Biochemist: A tyrosine sits amid the largely helical site on our target, a putative Fis-like DNA-binding protein from Gammaproteobacteria. The binder is a 68-residue minibinder.

Target: MDVPSFEQEQSGEPASSGNLASGCVLAESVRNALDQYFETLDGQSSHDLYALVMNEVERPLLACVLERCNGNQSRAAALLGLNRATLRKKLRAHGLISENGHGNGNGAQR

Starting binder: SNRMEKEFEELVKELEKIAEEIGSEKAKKSVESIKEEFEKSGDPVYAQYSLLHARIYLRLLKNLKENQ

Folding the sequences together gives this model.
């Protein structure tokens, strides 16, 4: 009765997935979404693709860095490598700051 | 965690709704693939990237629907 237990050597983890050489799961997320989108288009035309994709990645990037900087746009710009005017324009476009610095709270909808 | 799963469920509901509105079987299959990707990830980091995958695809489908 012998227990052949051993060959487990190790190859054990052929973990096959996502071992990204340099790729990261971020790149795969973008690629997979685009691959599916092109299949869904099925020959229809598309436009604004660059902005649509970049905006979805950019929004959490900017939000996270601004939060880490406690809302300090100059520090966030330095950390991101952007000049401050560029960062402010992007923050406004994503709704992460109000338009004039003073958003009066919530104009409320109504 | 629980918050991530809740966010994913909401994204999937929106994706299913818009795939149906577009009338695309390819979109419906893509949504199922995204759900399988999320369920298969055992690591929270990978699960977060499934969320990003879903968000990008949703934004793209919304743009397609608005331009039909």
């Amino acid at each position: 009765m012998d227990v052949p237990s051993f060959e487990q050597e190790q190859s054990g983890e052929p973990a096959s997935s996502g071992n990204l050489a340099s790729g990261c799961v971020l790149a795969e997320s973008v690629r997979n979404a685009l691959d599916q989108y092109f299949e869904t288009l099925d020959g229809q035309s598309s436009h604004d693709l660059y902005a649509l994709v970049m905006n979805e990645v950019e929004r959490p990037l900017l939000a996270c860095v601004l939060e880490r900087c406690n809302g300090n746009q100059s520090r966030a710009a330095a950390l991101l490598g952007l000049n401050r005017a560029t960062l402010r324009k992007k923050l406004r476009a994503h709704g992460l700051i109000s338009e004039n610095g003073h958003g009066n709270g919530n104009g409320a909808q109504r | 965690s629980n918050r991530m799963e809740k966010e994913f469920e909401e994204l999937v509901k929106e994706l299913e709704k818009i795939a149906e509105e577009i009338g695309s079987e390819k979109a419906k299959k893509s949504v199922e693939s995204i759900k399988e990707e999320f369920e298969k990830s055992g690591d929270p980091v990978y699960a977060q990237y499934s969320l990003l995958h879903a968000r990008i695809y949703l934004r793209l489908l919304k743009n397609l629907k608005e331009n039909q």

How do they meet?

Structural biologist: The binder's third helix lies along target V25 to T40, including that tyrosine, Y37, and reaches target H47, L52 and E56. Its second helix adds contacts alongside. All structures and binding effects here are computed, not measured. Each variant is compared with the baseline, the best design so far.

Biochemist: Binder N63, in the third helix, touches target L52, while terminal Q68 has no steady partner. What do N63H and Q68H do?

Structural biologist: The variant ranks higher and becomes the baseline. H63 keeps the contact and hydrogen-bonds to the backbone of target H47, while H68 hydrogen-bonds to target Q44. Either may help fasten this end to the target's loop.

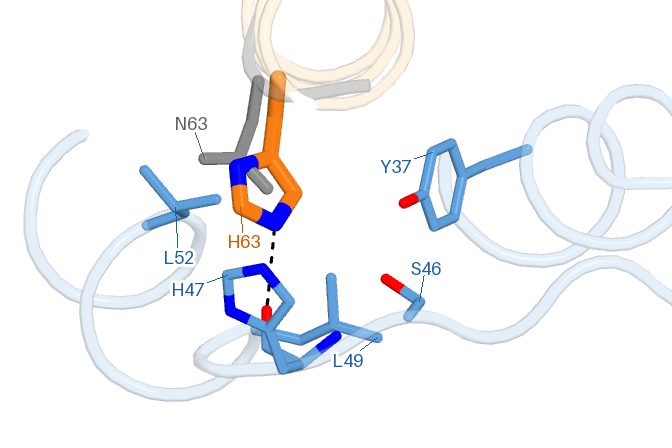
N63H, with the old side chain gray, the new one orange, and target residues including H47 and L52 blue. Only one of the repeated predictions is pictured each time, with dashes for its possible hydrogen bonds; the text goes by what most predictions agree on, which may be fewer bonds.

Biochemist: Earlier in that helix, Y49 rests on target V25 and L26, and I56 on target V30, A33 and E56. What about Y49G with I56V?

Structural biologist: Predicted affinity increases, and both carry forward. G49 retains a backbone hydrogen bond to target S29, V56 still meets A33 and E56, and binder V45 now reaches V25. Smaller side chains may let the helices settle together.

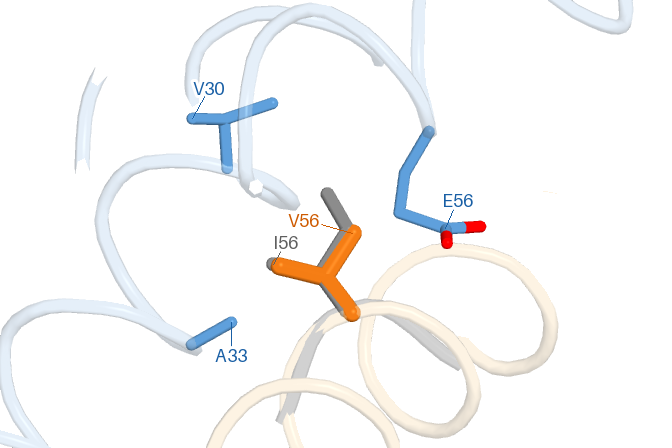
I56V beside target V30, A33 and E56.

Biochemist: S30, in the binder's second helix, touches target Q36, and binder R59 lies against target L52 and E56. How do S30N and R59L fare?

Structural biologist: They rank lower, so the baseline stays. Both positions keep their partners, but leucine removes a positive charge beside acidic E56, a plausible cost.

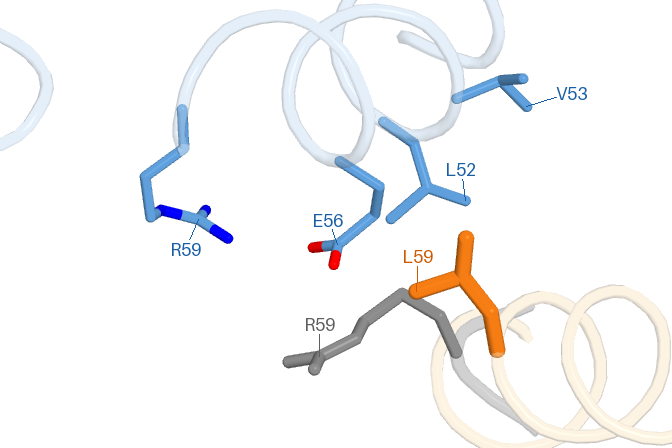
R59L near target L52, V53 and E56.

Biochemist: The binder's own L52 touches target S29, and its L60 sits against target L34 and Y37. What follows from L52F and L60N?

Structural biologist: Predicted affinity decreases sharply. No reliable bound arrangement emerges, though I suspect polar asparagine suits that hydrophobic patch poorly.

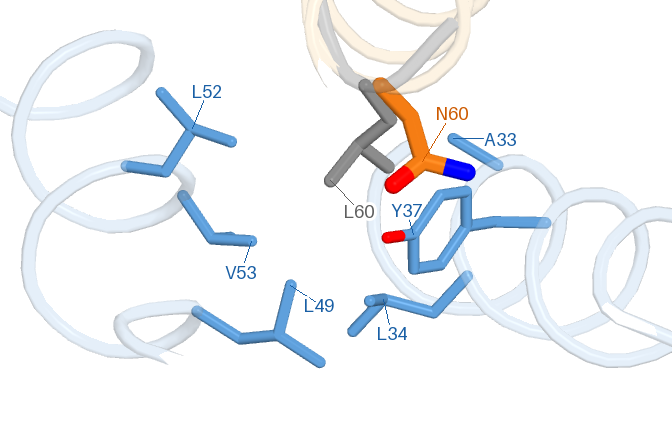
L60N overlaid on the earlier design's pose, near target L34 and Y37.

Biochemist: Suppose that leucine grows instead, with L60W, alongside N67Q, where binder N67 only grazes target H47?

Structural biologist: The predicted effect is strongly negative. The binder cannot be placed with confidence; tryptophan may be too bulky for the space beside target Y37.

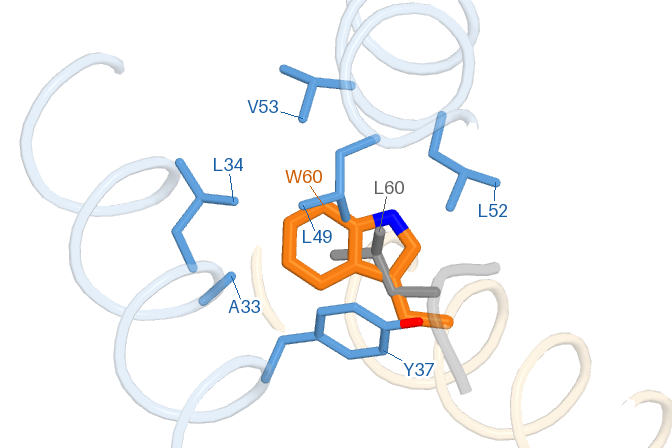
L60W among target L34, Y37, L49 and V53.

Biochemist: Binder H53 contacts target S29, N32 and A33 and hydrogen-bonds to Q36. What if H53Q accompanies L60A at the hydrophobic patch?

Structural biologist: That variant ranks far lower. Q53 preserves those interactions, whereas A60 touches target Y37 and L52 but loses L34, and binder L64 loses Y37. An underfilled patch seems the likelier cause.

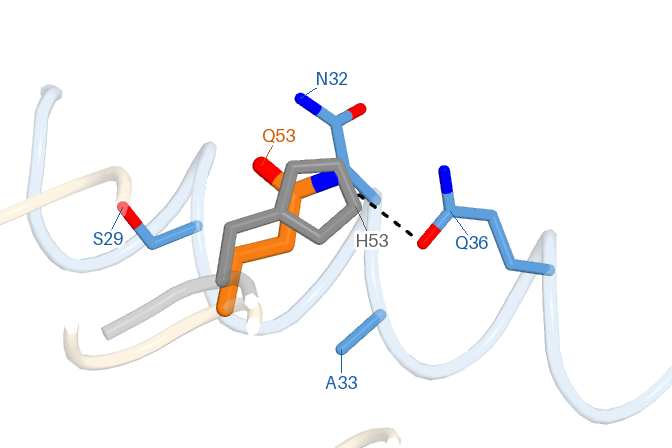
H53Q facing target S29, N32, A33 and Q36.

Biochemist: Binder L64 nestles against target Y37, T40 and L41. How about L64M with R59F, replacing the arginine beside target L52 and E56?

Structural biologist: There is a large decrease in predicted affinity. Both keep their neighbors, although binder V56 loses target E56. The missing charge or methionine's different shape could be responsible.

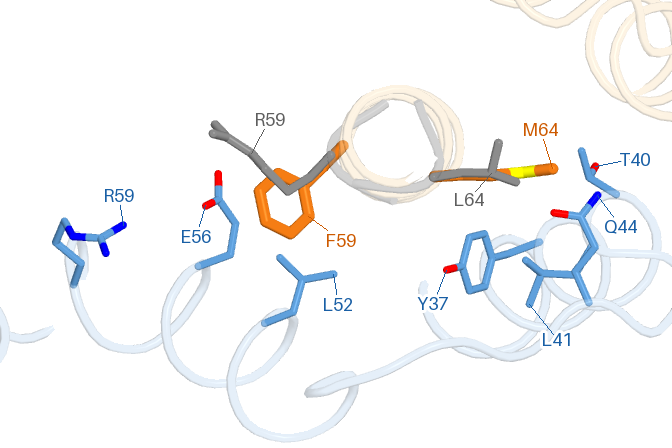
L64M and R59F with target Y37, T40, L41, L52 and E56.

Biochemist: And L64I at that same spot, with L52E where the binder meets target S29?

Structural biologist: This ranks far below the baseline. I64 retains its partners, while E52 only brushes target L26 and S29. A carboxylate may be costly there, and isoleucine's branching may alter the fit.

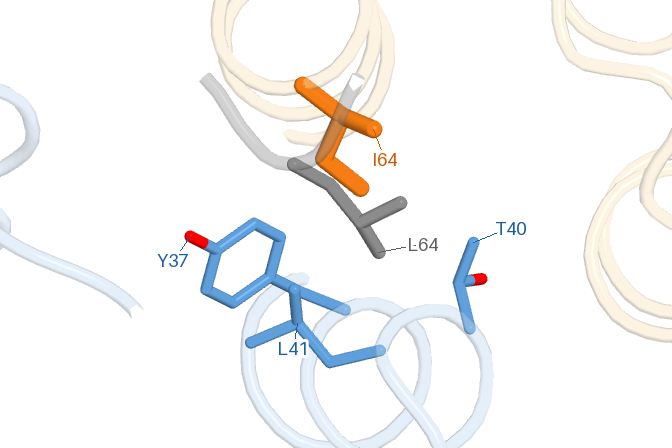
L64I against target Y37, T40 and L41.

Biochemist: What if those two binder leucines stay hydrophobic, with L52I and L64V?

Structural biologist: Predicted affinity again decreases greatly. I52 adds target L26, but V64 loses target T40 and L41. Both replacements branch close to the backbone, which helices tend to disfavor, so shape may matter as well as hydrophobicity.

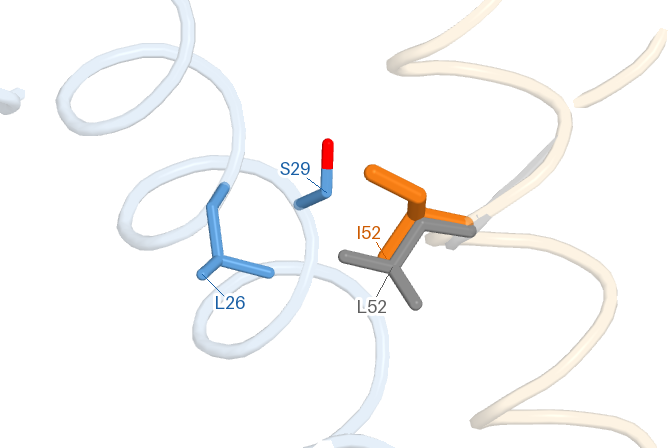
L52I near target L26 and S29, with the old binder overlaid on the new pose.

Biochemist: Binder I34, in the second helix, skims target Q36. What happens with I34M plus L60M, at the contact with target L34 and Y37?

Structural biologist: The predicted effect is large and negative. M34 still skims Q36, M60 adds target A33, and binder H68 loses its hydrogen bond to target Q44. These contacts don't readily explain so large a drop.

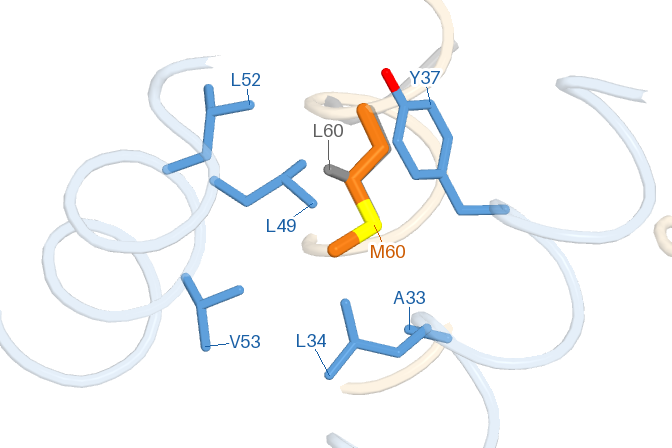
L60M beside target A33, L34 and Y37.

Biochemist: Binder L60 and L64 both touch target Y37. How does L60V with L64M compare?

Structural biologist: It ranks much lower. M64 keeps its contacts, but V60 no longer reaches target L34, suggesting valine is too short.

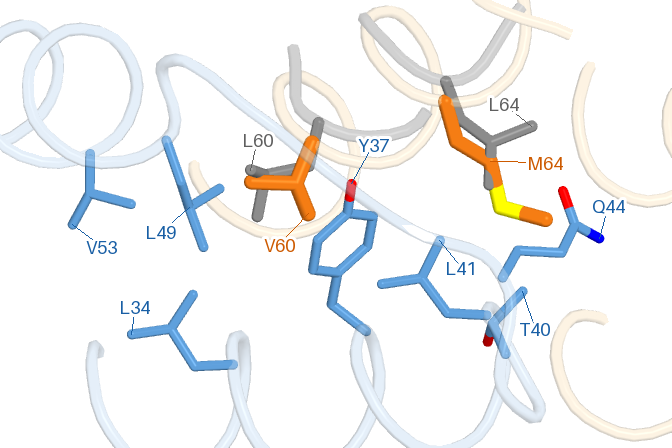
L64M and L60V with target L34, Y37, T40 and L41.

Biochemist: Binder L61 leans on target T40, while H63 touches target L52 and bonds to the H47 backbone. What about L61Y and H63F?

Structural biologist: Predicted affinity decreases steeply, and the binder's placement is uncertain. Phenylalanine cannot make histidine's hydrogen bond, and tyrosine might crowd T40.

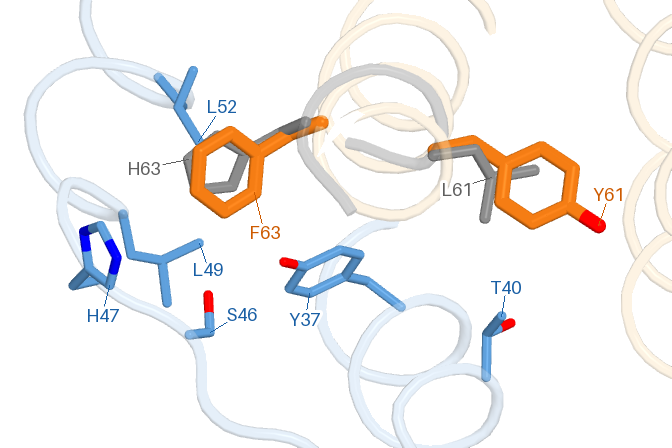
H63F and L61Y near target T40, H47 and L52.

Biochemist: In the second helix, binder K26 touches target E39 and forms a salt bridge with D42. What does K26L do with R59H, next to target E56?

Structural biologist: The pair ranks far lower, with no dependable model of the complex. Both replacements remove positive charge facing acidic residues, which probably hurts.

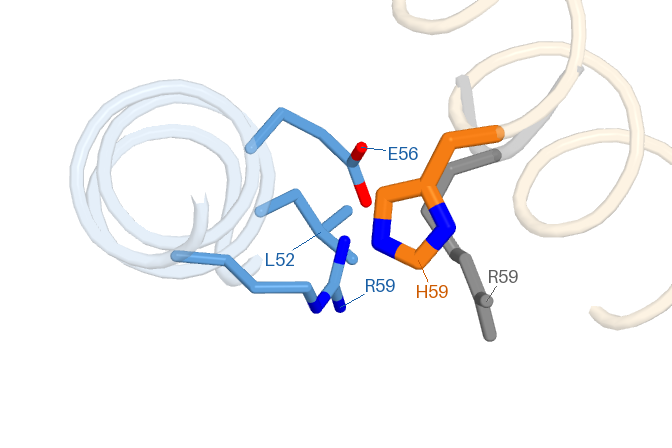
R59H beside target L52 and E56.

Biochemist: Binder Y57 contacts target A33, Q36 and Y37 and hydrogen-bonds to T40; K13, in the first helix, has no steady contact. And K13S with Y57I?

Structural biologist: The predicted effect is negative. I57 keeps the packing but lacks the hydroxyl for T40, a likely cost, although serine could also weaken the first helix.

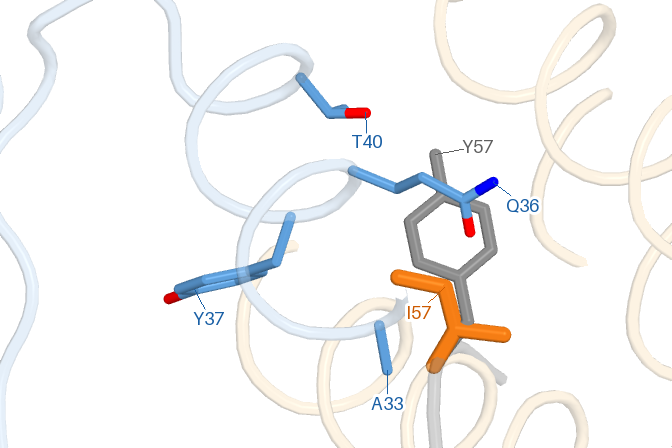
Y57I facing target A33, Q36, Y37 and T40.

Biochemist: Binder V56 meets target A33 and E56, and L64 meets target Y37, T40 and L41. What comes of V56R and L64K?

Structural biologist: They rank much lower, and no convincing pose is found. Long, charged side chains probably fit badly at these largely nonpolar contacts.

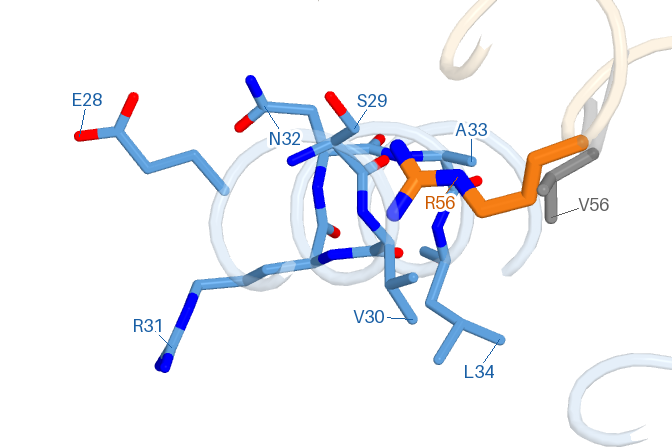
V56R overlaid on the earlier design's pose, near target S29, V30 and A33.

Biochemist: Neither binder F8, in the first helix, nor Y46, in the third, steadily touches the target in this baseline. What about F8M and Y46Q?

Structural biologist: Predicted affinity increases, making this the new baseline. M8 still has no steady partner, Q46 grazes target V25, and binder L64 loses target Y37 and L41. The contacts leave the gain unexplained.

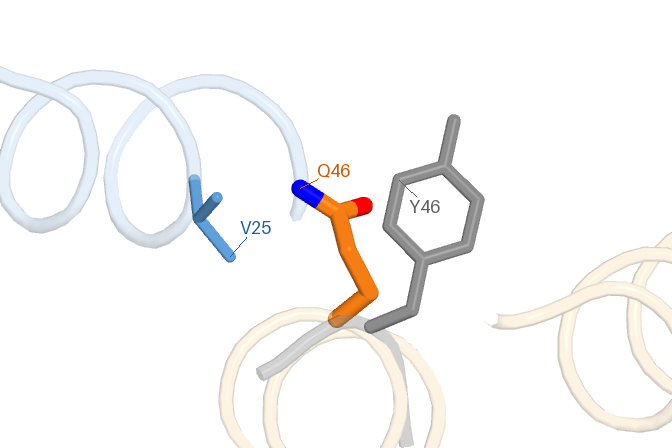
Y46Q near target V25, with the old binder overlaid on the new pose.

Biochemist: Binder S1 has no steady contact, and H63 still engages target L52 and the H47 backbone. How do S1D and H63W fare?

Structural biologist: The predicted effect is strongly negative. D1 gains no partner. W63 touches target S46, H47 and L52, but the hydrogen bonds from binder positions 63 and 67 to H47 disappear, and extra packing apparently cannot compensate.

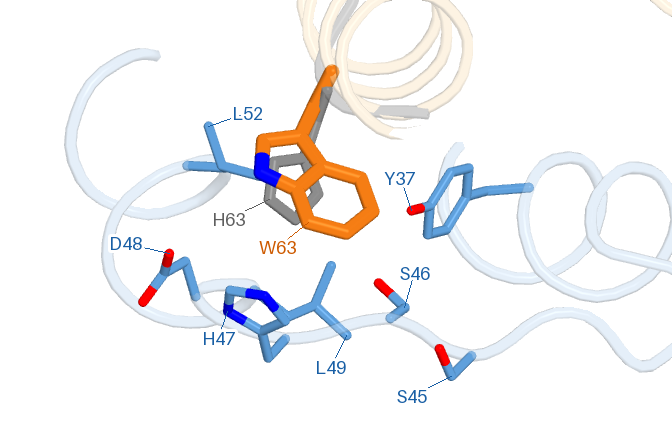
H63W beside target S46, H47 and L52.

Biochemist: Which design is best overall?

Structural biologist: The one carrying F8M, Y46Q, Y49G, I56V, N63H and Q68H. It ranks far higher than the start, with a confidently predicted interface.

Final binder: SNRMEKEMEELVKELEKIAEEIGSEKAKKSVESIKEEFEKSGDPVQAQGSLLHARVYLRLLKHLKENH

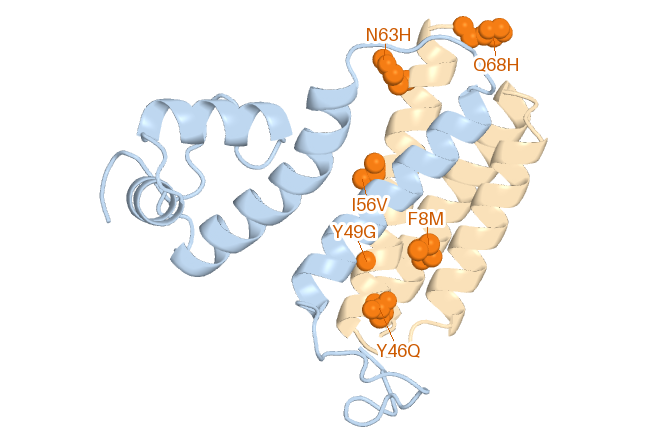
The final complex, with the target pale blue, the binder pale orange, and side chains that differ from the start as orange spheres.

Biochemist: So what does this target want from a binder?

Structural biologist: The predictions favor a helix with small residues at 49 and 56, L52 against target S29, and L60 against target L34 and Y37. Around these go hydrogen bonds: binder H53 to target Q36, Y57 to target T40, and H63 and N67 to target H47. They also favor positive side chains at binder 26 and 59, facing target D42 and E56.

They argue against replacing the binder's leucines at 52, 60 or 64, even conservatively, although L64 has no steady contact in the final model. They also disfavor a large charged residue at 56, and phenylalanine or tryptophan at 63. Because every replacement comes paired with another, each single-position preference remains an inference.